Swapping side chains in an antibody against a Vibrio hydrogenase chaperone

The target is a HypC/HybG/HupF family hydrogenase formation chaperone from Vibrio: MCIGIPSQVVALGNGTARVRCLDSEREVSLLLMSDNVELGDYLLIQAGGFAVEVWPESDALATLALLTGSDNTENSNESISR

The starting antibody Fv, numbered sequentially along each chain, is: VH: QVQLQHSGGGLEQPGGSLRISCAASGFTSSSHRMSWVRQAPGKGLQWVSTITRGGITTHYADSVRGRFTVSRDTSKNMVYLQMNSLRVEDTALYYCVKHEGLNSFWGQGTLVTVSS VL: DIQMTQSPATLSVSPGETVTLSCRASQSDGGMVAWYRHKAGQAPMILVSGTTNRPSGAPARFSGSGYGTEFTLTITSLQSEDFAVYYCLQDGPEPSTFGQGTKVEVK

Every judgment of binding here rests on predicted structures, so structures and outcomes alike are computed rather than measured.

The first trial takes heavy isoleucine 56 to valine and heavy glutamate 100 to arginine. Ile56, in CDR-H2, packs against the target's helical Glu57, Ser58 and Leu61 and hydrogen-bonds to Glu57 through its backbone; Glu100, in CDR-H3, grazes target Asn36 and Glu38. Applied to the starting design, the swaps strongly disfavor predicted binding. No reliable pose emerges. Valine may cover too little of the helix, though arginine could equally be responsible.

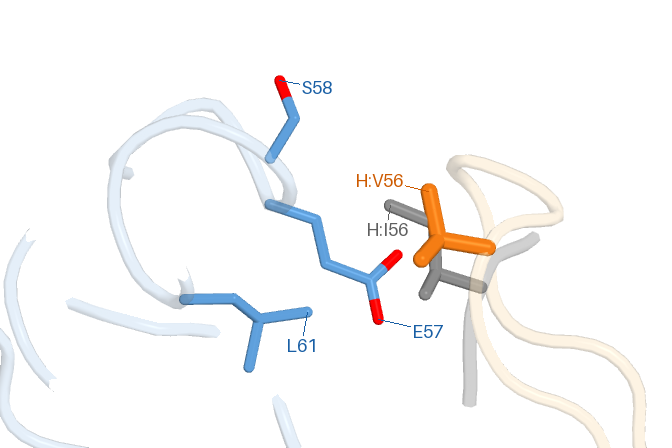
Heavy isoleucine 56 to valine beside target Glu57, Ser58 and Leu61, with the old side chain gray, the new one orange and the target blue. Dashes in these pictures mark polar contacts in a single prediction; the description keeps to bonds found in a majority of the models.

Next come light asparagine 53 to threonine and light glycine 92 to aspartate. Asn53, in CDR-L2, hydrogen-bonds to target Asn14, and Gly92, in CDR-L3, brushes target Val10. Modelled binding worsens greatly, and the complex cannot be placed with confidence. Threonine may not reach Asn14, and aspartate would put a charge beside a hydrophobic residue.

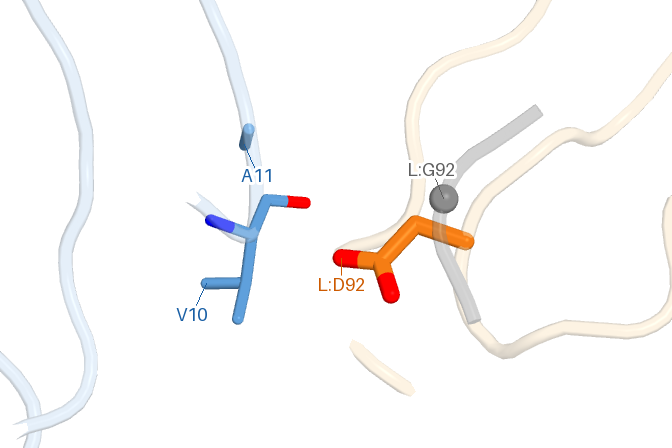
Light glycine 92 to aspartate, overlaid on the earlier pose, near target Val10 and Ala11.

The third trial pairs heavy threonine 52 to isoleucine with heavy isoleucine 56 to glycine. Thr52 packs against and hydrogen-bonds to target Glu57, while Ile56 lies along the same helix. Predicted affinity falls steeply, with no dependable pose. Isoleucine has no hydroxyl to offer the carboxylate, and glycine no side chain to pack, so both could weaken the hold on the helix.

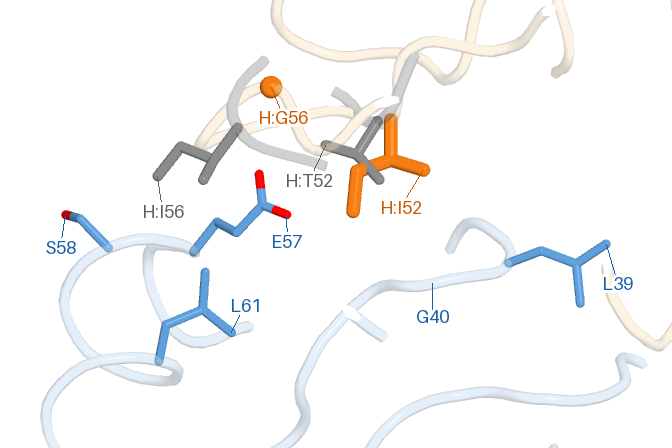
Heavy threonine 52 to isoleucine and isoleucine 56 to glycine, overlaid on the earlier pose, near target Glu57, Ser58 and Leu61.

Now the swaps are light methionine 32 to glutamine and light aspartate 91 to alanine. Met32, in CDR-L1, rests on target Ala11, Leu12 and Leu39; Asp91 only skims Leu39. The variant is expected to bind better and becomes the running best, carrying both swaps forward. Gln32 keeps the Ala11 contact and hydrogen-bonds to the Leu12 backbone, while Ala91 still skims Leu39. An amide may suit that strand's exposed backbone, and removing a charge beside leucine may also help.

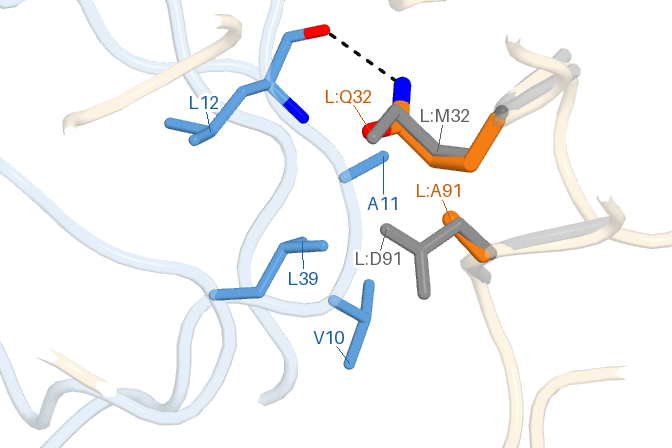
Light methionine 32 to glutamine and aspartate 91 to alanine, with target Val10, Ala11, Leu12 and Leu39.

The fifth trial takes heavy glycine 101 to glutamate and light asparagine 53 to aspartate. Gly101 hydrogen-bonds through its backbone to target Glu38, and Asn53 now only grazes target Asn14. Together the swaps disfavor predicted binding. Glu101 packs on target Asn36 and Val37 and bonds to the Val37 backbone, but the Glu38 bond goes, as does the bond from light Gln32 to target Leu12. Asp53 makes only glancing contacts. A side chain at 101 may disturb the close fit against this acidic loop.

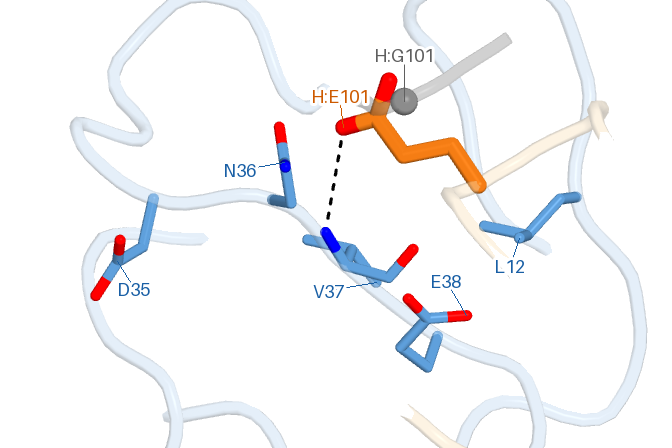
Heavy glycine 101 to glutamate beside target Asn36, Val37 and Glu38.

Heavy arginine 53 to serine comes with light glutamine 32 to valine. Arg53, in CDR-H2, forms a salt bridge with target Asp41 and bonds to the target's Asn36 backbone; Gln32 holds target Ala11 and Leu12. Computed binding worsens sharply, leaving the pose uncertain. Serine lacks arginine's reach and charge, and valine is probably too short to stand in for glutamine.

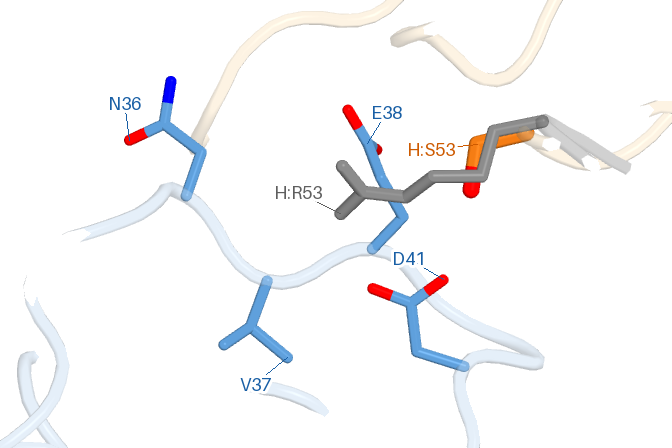
Heavy arginine 53 to serine, overlaid on the earlier pose, near target Asn36, Glu38 and Asp41.

The seventh trial combines heavy arginine 53 to aspartate with heavy isoleucine 56 to tryptophan, changing the partners of target Asp41 and the target helix. Expected affinity drops a long way, and no convincing complex forms in the model. Aspartate would face a like charge, and tryptophan may be too bulky where isoleucine fits.

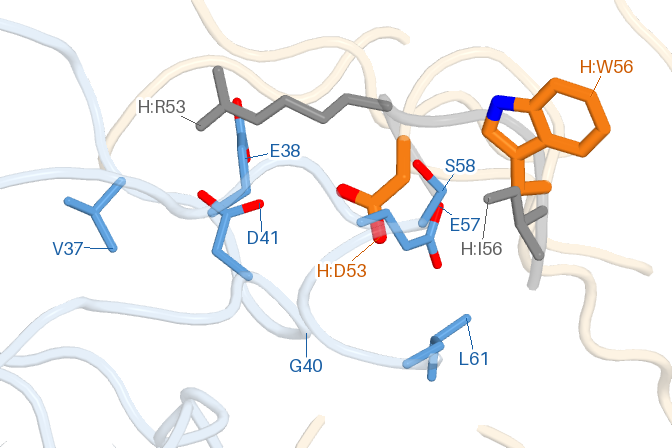
Heavy arginine 53 to aspartate and isoleucine 56 to tryptophan, overlaid on the earlier pose, near target Asp41, Glu57 and Leu61.

Then come heavy arginine 33 to tyrosine and heavy threonine 57 to isoleucine. Arg33, in CDR-H1, packs on target Leu39, and Thr57 bonds to target Glu57 through both backbone and side chain. The variant is predicted to bind far worse than the running best, without a trustworthy pose. Isoleucine removes another hydroxyl from around Glu57, and a rigid ring may poorly replace a flexible arginine.

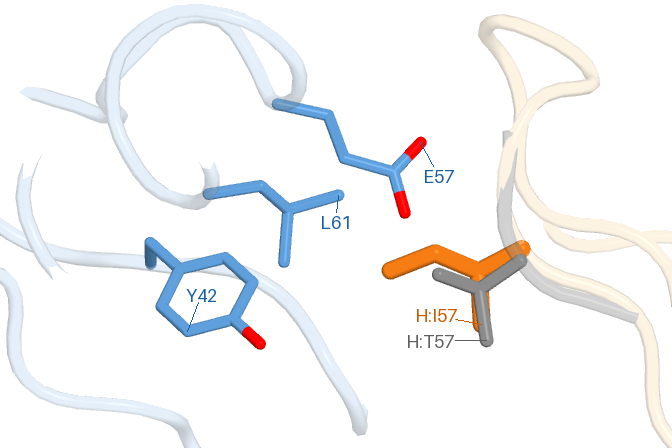
Heavy threonine 57 to isoleucine, overlaid on the earlier pose, near target Tyr42, Glu57 and Leu61.

The ninth trial makes heavy glycine 54 to alanine and heavy isoleucine 56 to alanine. Gly54 lightly touches target Glu57, close to where Ile56 packs. The pair strongly disfavors modelled binding, and placement is unreliable. Smaller and larger replacements for Ile56 have all fared badly, suggesting that its shape matters, although each has had a companion swap.

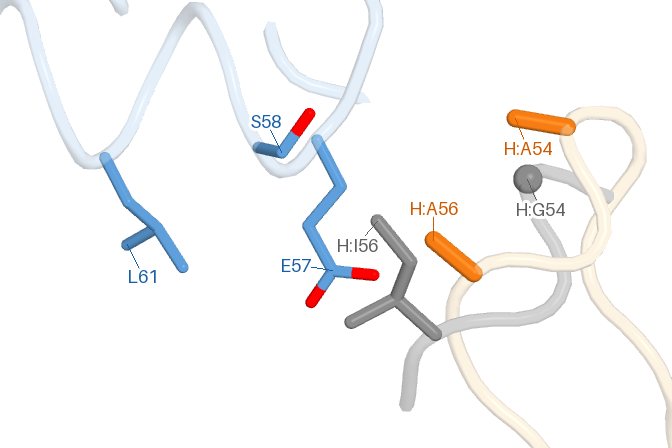
Heavy glycine 54 to alanine and isoleucine 56 to alanine, with target Glu57, Ser58 and Leu61.

Next are heavy threonine 52 to serine and light proline 95 to serine. Thr52 bonds to and packs on target Glu57; Pro95, in CDR-L3, has no steady target contact. Predicted binding improves greatly, and both swaps enter the running best. Ser52 keeps the hydrogen bond, and Ser95 stays off the target. The pose shifts: heavy Arg53 now packs on target Glu38, light Pro93 meets target Val10, and heavy Thr58 bonds to target Ser79, while light Gln32 loses its backbone bond to target Leu12. Shedding a methyl while keeping the hydroxyl may let the antibody settle differently, as might loosening CDR-L3.

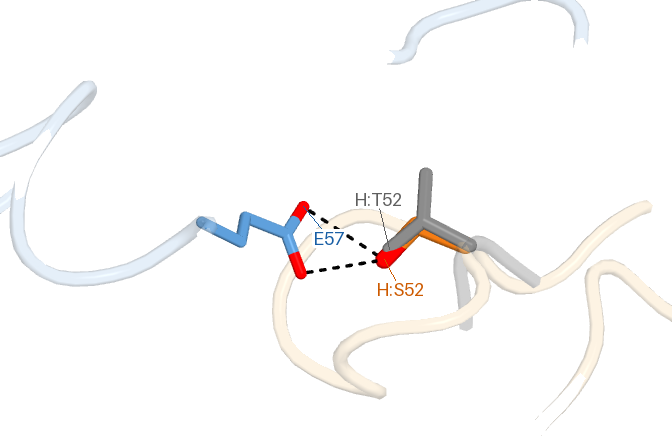
Heavy threonine 52 to serine beside target Glu57, with the old binder overlaid on the new pose.

The eleventh trial takes heavy serine 29 to isoleucine and heavy glutamate 100 to aspartate. Ser29, in CDR-H1, makes no lasting target contact, and Glu100 grazes target Asn36 and Glu38. Computed affinity rises, and this becomes the running best. Asp100 hydrogen-bonds to Asn36, though it lies near the like charge of Glu38, and heavy Thr58 loses its bond to target Ser79. The shorter acid may be better placed for Asn36; contacts reveal no role for Ile29.

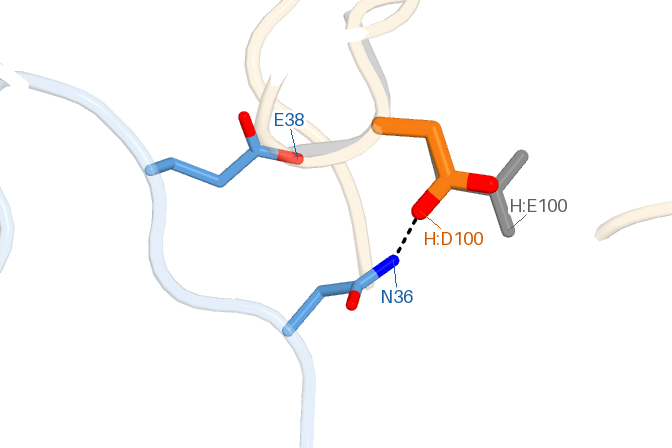
Heavy glutamate 100 to aspartate, with target Asn36 and Glu38.

Heavy arginine 33 to serine now joins heavy arginine 53 to threonine. Arg33 packs on target Glu38 and Leu39, and Arg53 engages target Asn36, Glu38 and Asp41. The variant is expected to bind much worse. It adopts a different pose, with Ser33 bonded backbone to backbone with target Leu12, and Thr53 packing on target Ala11 and bonding to target Arg18. Without these arginines, little probably holds the heavy chain on the acidic patch.

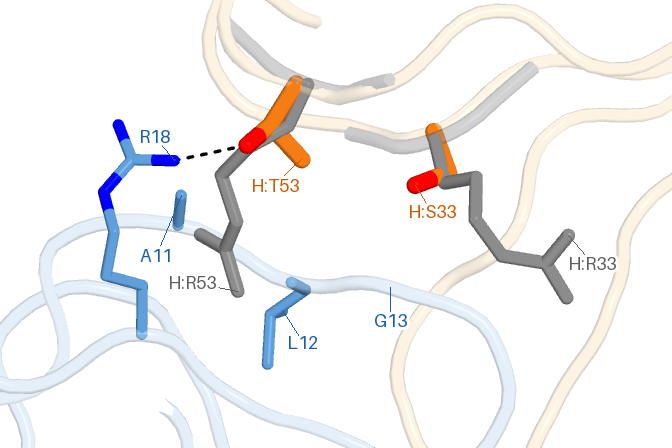
Heavy arginine 33 to serine and arginine 53 to threonine near target Ala11, Leu12 and Arg18, with the old binder overlaid on the new pose.

The thirteenth trial pairs heavy arginine 33 to glutamine with heavy leucine 102 to glutamate. Arg33 lies against target Glu38 and Leu39, and Leu102, in CDR-H3, against target Leu12. These swaps heavily disfavor predicted binding. Gln33 merely brushes its neighbors, and Glu102 has no steady contact. Heavy Arg53 gains a salt bridge to Glu38, but heavy Asp100, light Gln32 and light Asn53 let go of target Asn36, Leu12 and Asn14, respectively. Lost packing at both sites plausibly loosens the wider interface.

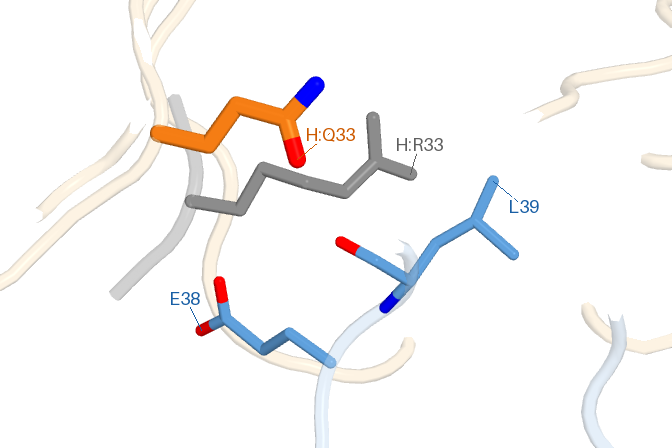
Heavy arginine 33 to glutamine, with target Glu38 and Leu39.

Next, heavy arginine 33 to methionine accompanies heavy glycine 101 to tyrosine. Both old residues touch target Glu38, by packing and by a backbone bond, respectively. Modelled binding worsens greatly, with no credible pose. Methionine is long but uncharged, and tyrosine may crowd a spot that suits glycine.

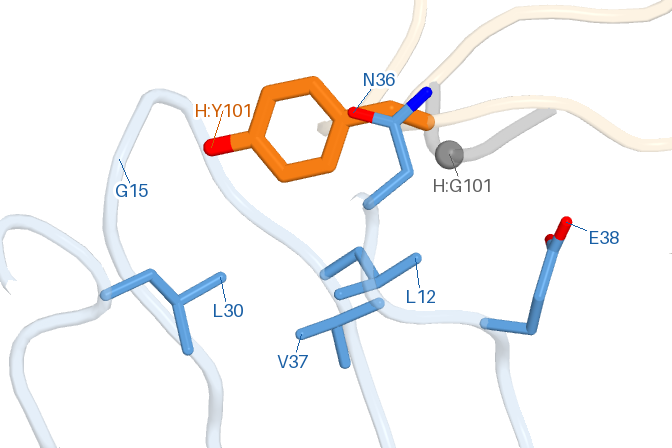
Heavy glycine 101 to tyrosine, overlaid on the earlier pose, near target Asn36, Val37 and Glu38.

Heavy arginine 33 to phenylalanine and heavy leucine 102 to histidine follow, altering the packing on target Glu38 and Leu39 and on target Leu12. Predicted affinity falls sharply, and the pose is unresolved. Phenylalanine offers no charge to the acidic loop, and polar histidine is probably a poorer partner for Leu12.

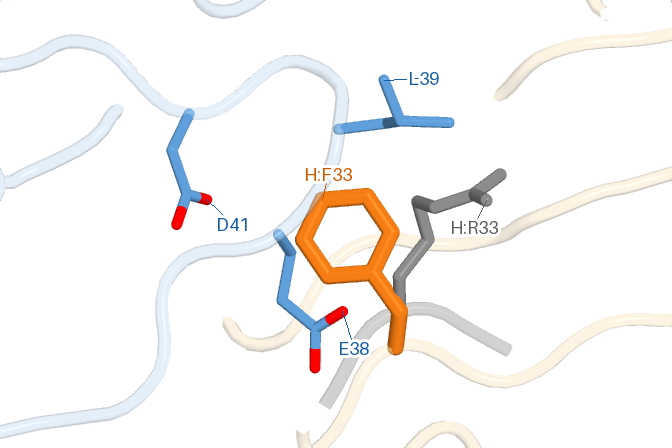
Heavy arginine 33 to phenylalanine, overlaid on the earlier pose, near target Glu38, Leu39 and Asp41.

The sixteenth trial takes heavy arginine 33 to lysine and heavy serine 52 to threonine. Arg33 packs on target Glu38 and Leu39, and Ser52 bonds to target Glu57. The variant is expected to bind worse than the running best. Thr52 keeps the bond and packs on Glu57 again, but Lys33 scarcely reaches either neighbor. Charge alone may not replace arginine's length and flat guanidinium, though the restored methyl could also contribute.

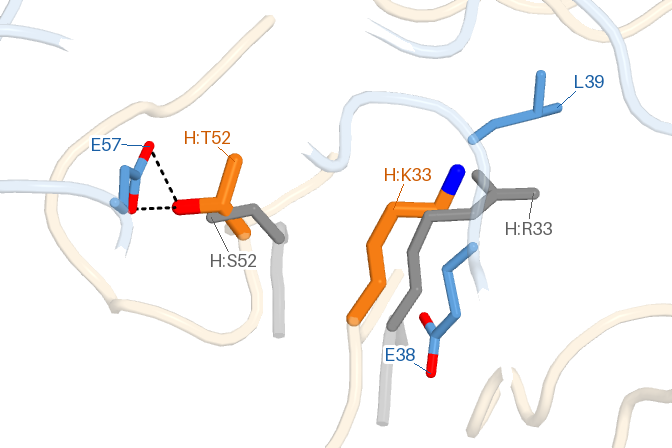
Heavy arginine 33 to lysine and serine 52 to threonine, with target Glu38, Leu39 and Glu57.

The overall best comes from the eleventh trial, with a confidently modelled interface and far better predicted binding than the start. It carries heavy Ile29, Ser52 and Asp100 and light Gln32, Ala91 and Ser95: VH: QVQLQHSGGGLEQPGGSLRISCAASGFTISSHRMSWVRQAPGKGLQWVSTISRGGITTHYADSVRGRFTVSRDTSKNMVYLQMNSLRVEDTALYYCVKHDGLNSFWGQGTLVTVSS VL: DIQMTQSPATLSVSPGETVTLSCRASQSDGGQVAWYRHKAGQAPMILVSGTTNRPSGAPARFSGSGYGTEFTLTITSLQSEDFAVYYCLQAGPESSTFGQGTKVEVK

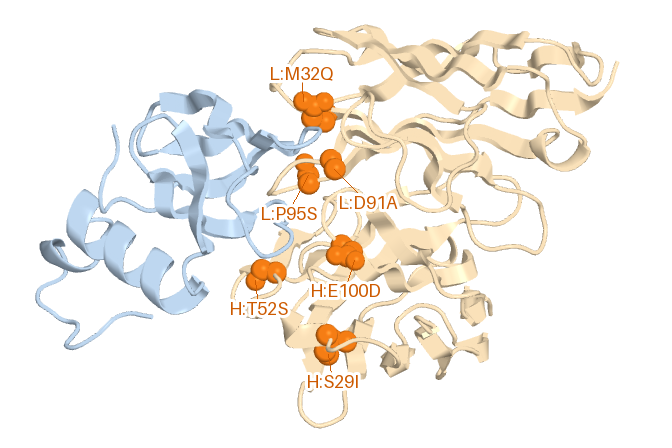
The final complex, with the target pale blue, the antibody pale orange and side chains that differ from the start as orange spheres.

Since every swap came in a pair, individual preferences remain inferences. Against the target's acidic patch around Glu38 and Asp41, the predictions favor arginines at heavy 33 and 53, glycine at heavy 101, and aspartate at heavy 100 to meet target Asn36. At the target helix, they favor hydroxyls at heavy 52 and 57 for Glu57, preferably serine at 52, with isoleucine at heavy 56 covering Ser58 and Leu61. Along target Val10 to Asn14, they favor heavy Leu102 and light Gln32, Asn53 and Pro93. They argue against replacing either arginine, resizing heavy Ile56, removing those hydroxyls, adding a side chain at heavy 101, or making heavy 102 polar.